# Mutating a nanobody against a DUF3145 domain-containing protein

Target, from Propionibacteriaceae: MKQYAHQVSGMLYIHSAPTALRAHIEWAADAAVTLPMGLGWQRQPVDGSWRVETHWQGDAEGAAGLVSTLATWGRLRLEVTVDPSPCGTGHRWSVTPELGIFSADTNEIGDVVVDENRLRQAMVRARSQGEPLETEIADLLGEPWDVELEPFRACDPDLDVSWLGSQVG

Starting nanobody, numbered sequentially: QVQLVESGGGLVQAGGSLRLSCAASGSLSSFYLLGWYRQAPGKERELVAAIDTDLDTTYYADSVKGRFTISRDNAKNTVYLQMNSLKPEDTAVYYCAALSRRDSNFYWGQGTQVTVSS

The two are predicted to dock like this:
């Protein structure tokens, strides 16, 4: 039963999925959230796989559960967003096989928001582990995921991809 | 390397039953997903039934719900597809497939033919 205490919505972007996993993704998504229509898979020319994007409705717990399930398979490149609402901020997950899950709150225009504690911890890690602070900040902003995902995001020749990020994304 | 071997296919009259078996070369717990696919002549291969091993849940295509049952026997490293109330449109080559936890590769069996005569 798809009953939601606080209805939110967002987008599901599957950037790269093997042919065999398309039906599994549909099954997992339908179990976790409400999709307004069936998935319209398209060929992903970057790696010869499949892509789709669709709107979803549900709650944030369902979206997080879907991300967790799909990421566990280790085969997918995907992103899920939660639209901001009066009940809460927006959110973004990005997943690649190599990097796993990136998760961050977003503001009303979709920019990643980094809270004070995360920034303080990044400063501590940079000092204690000898990593450049710039690298720690890049990780908080999701830049490694943006780098891996950008070629897959820009497969539609009519799509303006500036909204997906800067020159890194 | 993972090997999957299907058996149990054959010729059956409409309304009849068949049970397909898929023997895996290793433990079924080594897979995220276990599934049966089918491919009729001139059509794309489609997922028929699957098990998510982490959630211990099953999935069925709408065309087979209520007629087919996927199950497994972990002691025998075997996945089954019980097919009841068979229809001519169920005629296809049925493939066992699995997604490995170790390498995240998707492995396929050789296929077994199911032919349902009217």

Nothing here was measured: all structures and binding effects are computational predictions.

## S to D at position 29, Y to N at 32

In the binder's CDR1, S29 had no steady contact, while Y32 lay against target T72 and W73 and hydrogen-bonded to the T72 backbone.

Predicted binding was improved, and this mutant became the running best, the base for further mutations. N32 touched only W73, and D29 made no lasting contact. The T72 bond appeared dispensable, but the contacts did not explain the gain.

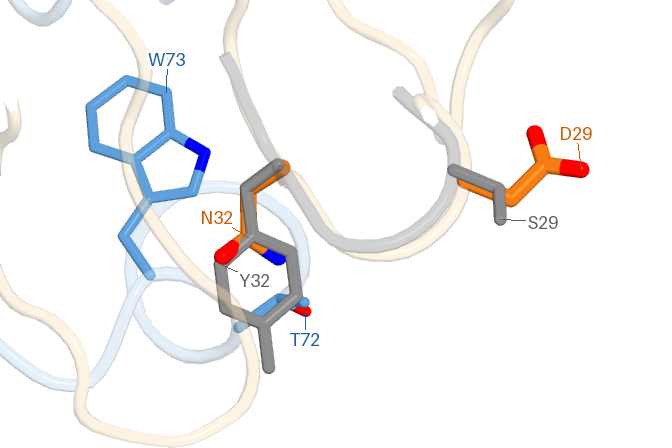
Y to N at 32 and S to D at 29 with target T72 and W73; old side chains are gray, new ones orange and target residues blue. Each close-up shows one of several predicted models, with close polar atoms joined by dashes; some don't hold up in repeat predictions, and the text doesn't count them.

## L to M at position 33, L to I at 55

Binder L33, in CDR1, rested on target H24 and W73; L55, in CDR2, grazed T69.

The pair was predicted to impair binding severely and was dropped. No reliable pose emerged. Flexible methionine may have fitted the two rings less well than leucine.

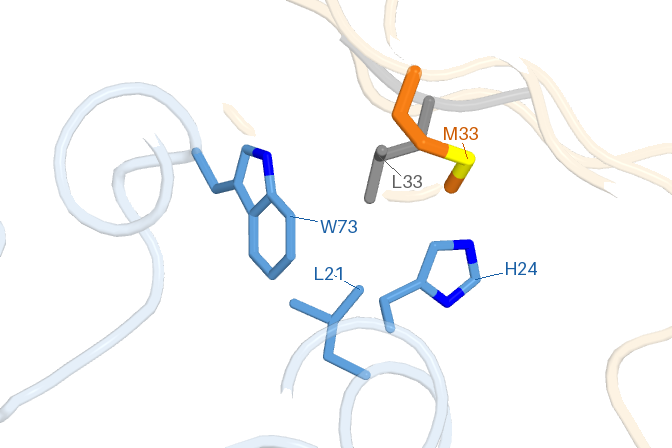
L to M at 33 with target L21, H24 and W73.

## L to Y at position 33, L to I at 99, S to I at 104, N to P at 105

Binder L33 and CDR3 residue L99 both met target W73. Further along CDR3, S104 hydrogen-bonded to the W73 backbone, lay against G74 and R75, and bonded to R75 through its own backbone. N105 brushed R75.

This mutant was predicted to bind far worse and was discarded. Its placement was uncertain. Isoleucine lacks serine's hydroxyl and proline restricts the backbone, so either could have disturbed CDR3.

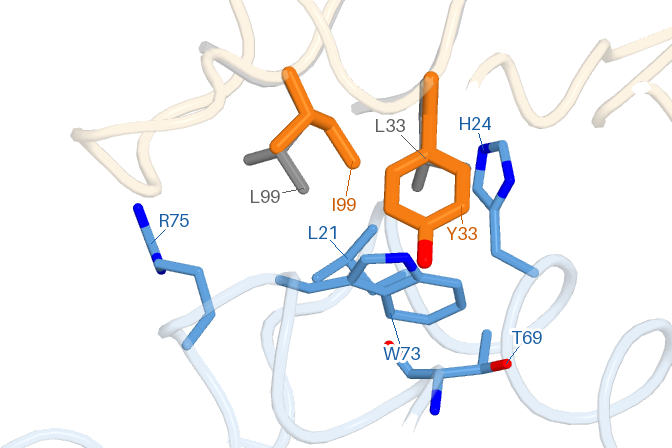
L to Y at 33 and L to I at 99, overlaid on the earlier pose, near target H24 and W73.

## N to S at position 32, S to G at 104

Binder N32 touched target W73, and S104 held the stretch from W73 to R75.

Predicted binding was greatly reduced, and the running best stayed. S32 scarcely reached W73. G104 kept the backbone bond to R75 but lost the W73 bond and the packing, suggesting that serine's side chain helped anchor the loop.

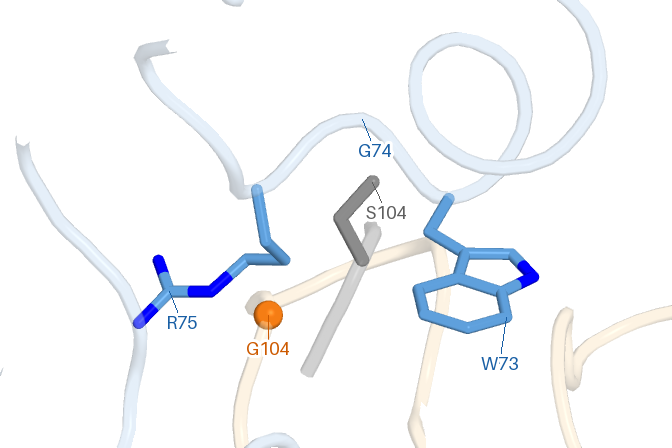
S to G at 104 with target W73, G74 and R75.

## L to D at position 33, Y to M at 59

Binder L33 contacted target H24 and W73, while Y59, in CDR2, leaned on W27.

These mutations were predicted to destabilize the complex strongly and were not kept. The pose was unresolved. Burying aspartate's charge is usually costly, and methionine offered W27 no aromatic face.

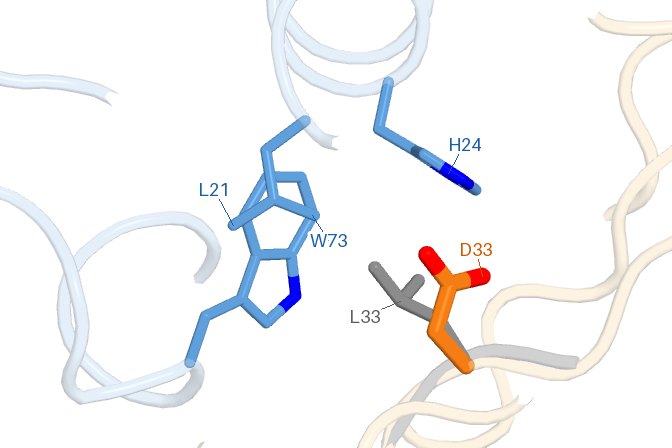
L to D at 33, overlaid on the earlier pose, near target H24 and W73.

## N to Y at position 32, L to D at 33, L to V at 99, S to N at 104

All four original binder residues contacted target W73, with L33 also reaching H24.

The mutant was predicted to bind much worse and was set aside. No dependable arrangement was found. Y32 had been accommodated in the starting design, so the other mutations around W73 seemed likelier causes.

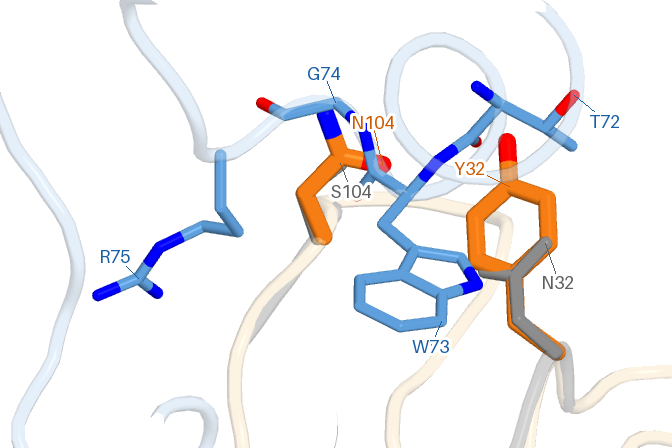
S to N at 104 and N to Y at 32, overlaid on the earlier pose, near target T72 through R75.

## N to T at position 32, L to M at 33, A to I at 50, S to W at 104

Binder N32, L33 and S104 surrounded target W73, and A50, in CDR2, sat against W27.

Predicted binding was sharply reduced, leaving the running best in place. The model could not settle on a pose. Enlarging the small residues at 50 and 104 may have crowded the interface.

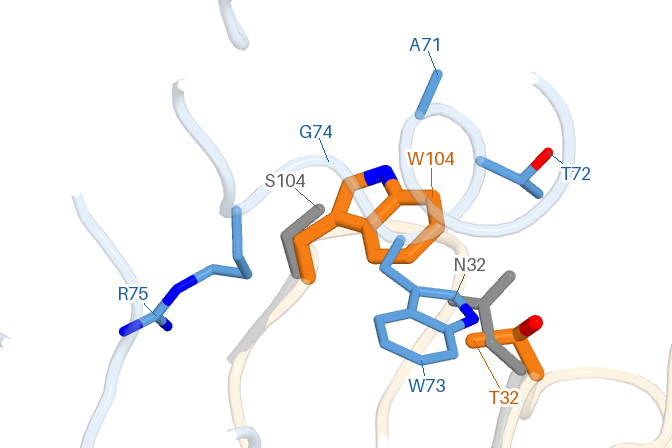
S to W at 104 and N to T at 32, overlaid on the earlier pose, near target A71 through R75.

## D to I at position 54, Y to D at 59, S to N at 104, F to Y at 106

In the binder's CDR2, D54 skimmed target T72 and Y59 met W27. In CDR3, S104 bonded to W73 and R75, and F106 covered A20 and L21.

The combination was predicted to impair binding heavily and was rejected. Its contacts could not be assigned. Polar groups at 59 and 106 may have suited their nonpolar partners poorly.

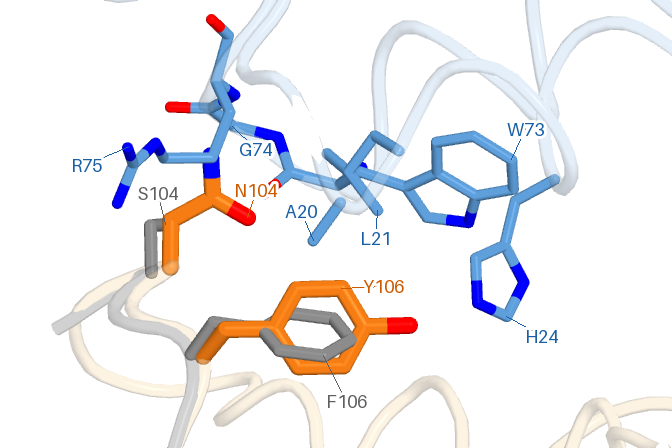
S to N at 104 and F to Y at 106, overlaid on the earlier pose, near target A20, L21 and W73 through R75.

## N to T at position 32, D to V at 52, L to A at 55, F to V at 106

Binder N32 touched target W73, and F106 lay on A20 and L21. In CDR2, D52 grazed T69 and W73 in this model, and L55 grazed T69.

A large reduction in binding was predicted, so none was retained. No trustworthy pose resulted. Threonine and valine branch next to the backbone and may have fitted awkwardly, but the cause remained unclear.

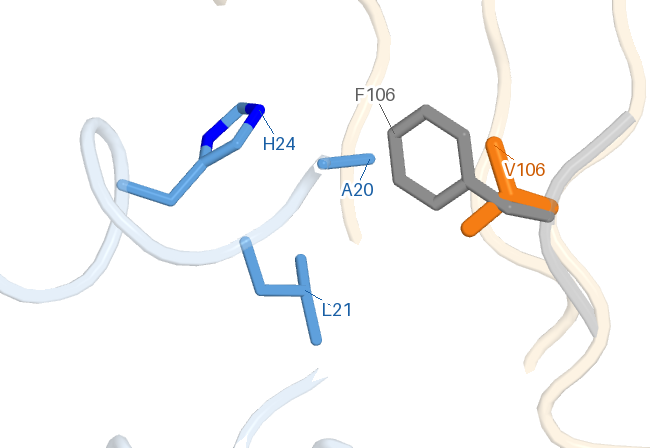
F to V at 106, overlaid on the earlier pose, near target A20, L21 and H24.

## L to I at positions 33, 55 and 99, F to I at 106

Binder L33 and L99 pressed on target W73, L55 brushed T69, and F106 met A20 and L21.

This mutant was predicted to destabilize the complex markedly and was abandoned. Its docking was uncertain. Every position remained hydrophobic, which suggested that side-chain shape mattered too.

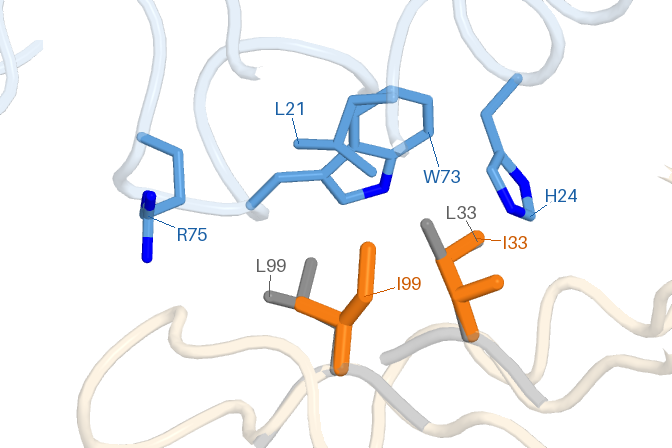
L to I at 33 and 99, overlaid on the earlier pose, near target H24 and W73.

## Y to F at position 59, S to M at 104

Binder Y59 rested on target W27, while S104 hydrogen-bonded to W73 and R75.

Predicted binding was much reduced, and the running best stood. There was no convincing pose. Phenylalanine preserved the ring, whereas methionine added bulk and removed a hydrogen-bond donor, making 104 the likelier culprit.

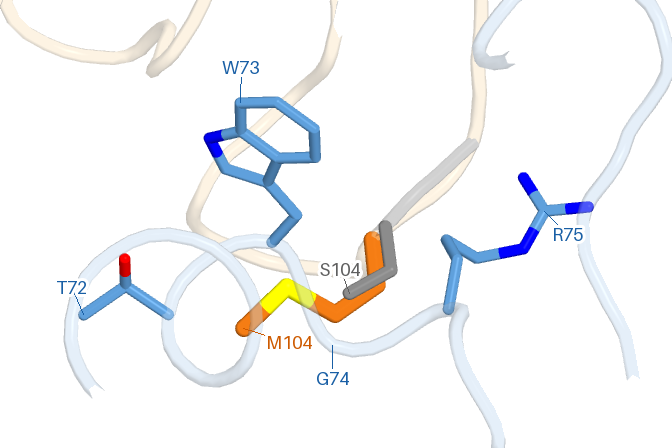
S to M at 104 with target T72 through R75.

## L to V at position 33, L to F at 99, S to K at 104, F to Y at 106

Binder L33, L99 and S104 converged on target W73; F106 contacted A20 and L21.

The mutant was predicted to bind far worse and went no further. It could not be placed reliably. Lysine may have been repelled by target R75, and the resized side chains may have mismatched W73.

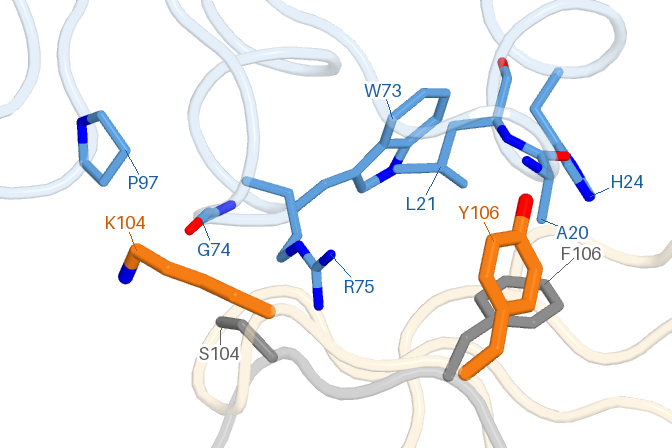
S to K at 104 and F to Y at 106, overlaid on the earlier pose, near target A20, L21 and W73 through R75.

## L to S at position 55, F to L at 106

Binder L55 just reached target T69, and F106 lay against A20 and L21.

Together these were predicted to improve binding, giving a new running best. S55 had no steady partner, and L106 only grazed A20 and R75. The binder's framework residue Y37 regained the packing on A20 that it had in the starting design. The smaller leucine perhaps let Y37 settle closer, though neither mutation was tested alone.

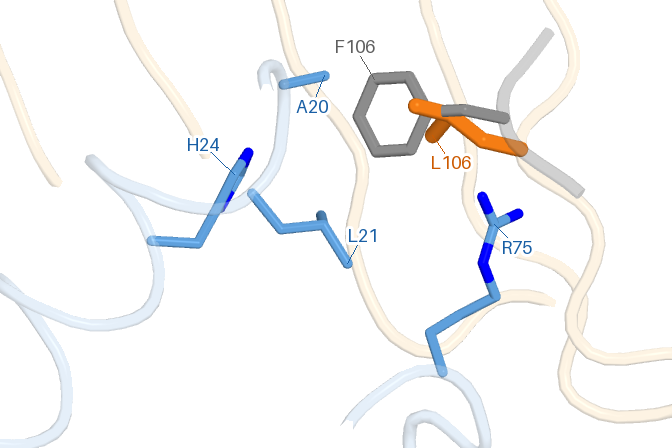
F to L at 106 with target A20, L21, H24 and R75.

## N to S at position 32, S to G at 104, with S55 and L106

Binder N32 still touched target W73, and S104 still held W73 through R75.

The pair was predicted to impair binding greatly and was dropped. As before, S32 barely met W73 and G104 retained only its backbone bond to R75. The new background evidently did not compensate.

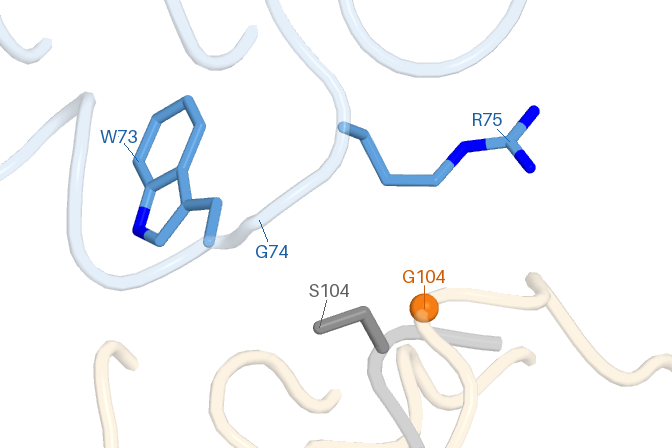
S to G at 104 beside target W73, G74 and R75.

## L to F at position 99, S to L at 104

Both binder residues contacted target W73, with S104 extending to G74 and R75.

Predicted binding was severely reduced, so the running best was kept. No clear pose formed. Both replacements were larger and may have crowded CDR3 away from the target loop.

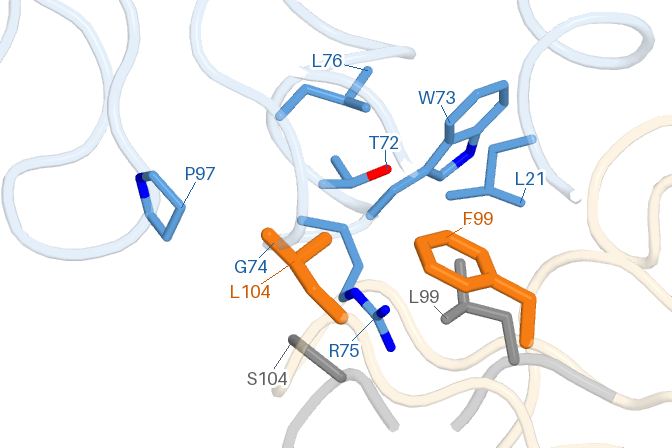
S to L at 104 and L to F at 99, overlaid on the earlier pose, near target T72 through L76.

## D to I at position 52, S to L at 55, Y to F at 59, N to D at 105

Binder D52 and Y59 lay against target W27, S55 had no lasting contact, and N105 brushed R75.

This set was predicted to stabilize the complex and became the running best. I52 packed against A28 and W73, and F59 reached A31 as well as W27. The restored L55 grazed T69, and D105 grazed R75. A salt bridge from binder E44 to target R22 disappeared. Better nonpolar coverage of the helices plausibly outweighed that loss, although no single mutation could be credited.

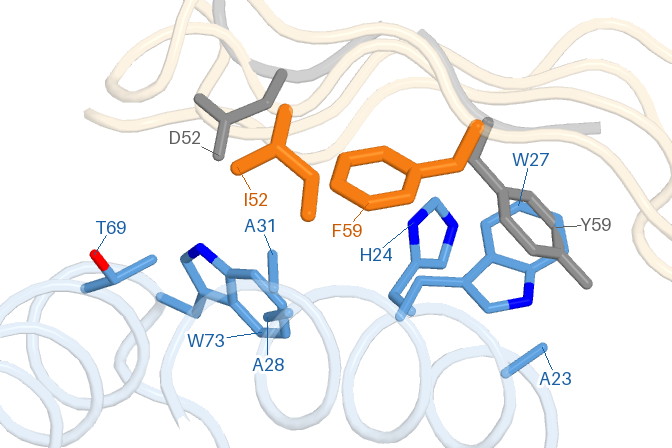
D to I at 52 and Y to F at 59 near target W27, A28, A31 and W73.

## L to R at position 33, S to D at 104

Binder L33 sat against target H24 and W73, and S104 bonded to W73 and R75.

The mutant was predicted to bind much worse and was discarded. Its pose was undetermined. Arginine brought charge into a packed site, and aspartate normally cannot donate a hydrogen bond to a backbone carbonyl.

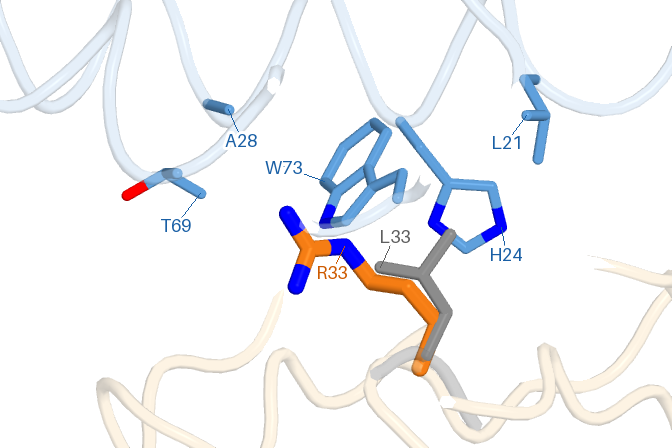
L to R at 33, overlaid on the earlier pose, near target H24 and W73.

## The final design and what the target favors

The best design carried D29, N32, I52, F59, D105 and L106. It had a confidently modelled interface and was predicted to bind far better than the start.

Final sequence: QVQLVESGGGLVQAGGSLRLSCAASGSLDSFNLLGWYRQAPGKERELVAAIITDLDTTFYADSVKGRFTISRDNAKNTVYLQMNSLKPEDTAVYYCAALSRRDSDLYWGQGTQVTVSS

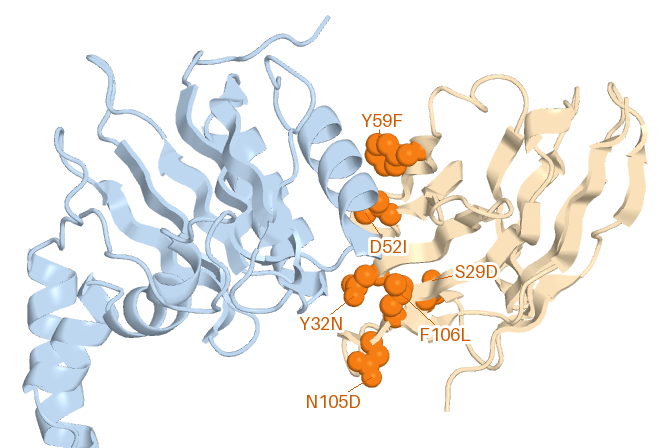
The final complex, with the target pale blue, the binder pale orange and side chains differing from the start as orange spheres.

The predictions favored close, mostly nonpolar packing around target W73 and W27. Binder N32, L33, I52 and L99 surrounded W73, while L47, a small A50 and an aromatic F59 covered W27. In the framework, Y37 hydrogen-bonded to H24 and the A20 backbone, and W108 lay against A20. At 104, the favored residue was serine, small and able to hydrogen-bond to the W73 backbone. Position 106 accepted leucine, and 55 accepted leucine or serine.

The predictions argued against replacing L33, L99 or S104, whether with charged, bulky, smaller or merely similar residues. Every mutant that did so was predicted to bind far worse, although each also carried other mutations. The predicted gains came from mutants that left this core intact and adjusted its surroundings.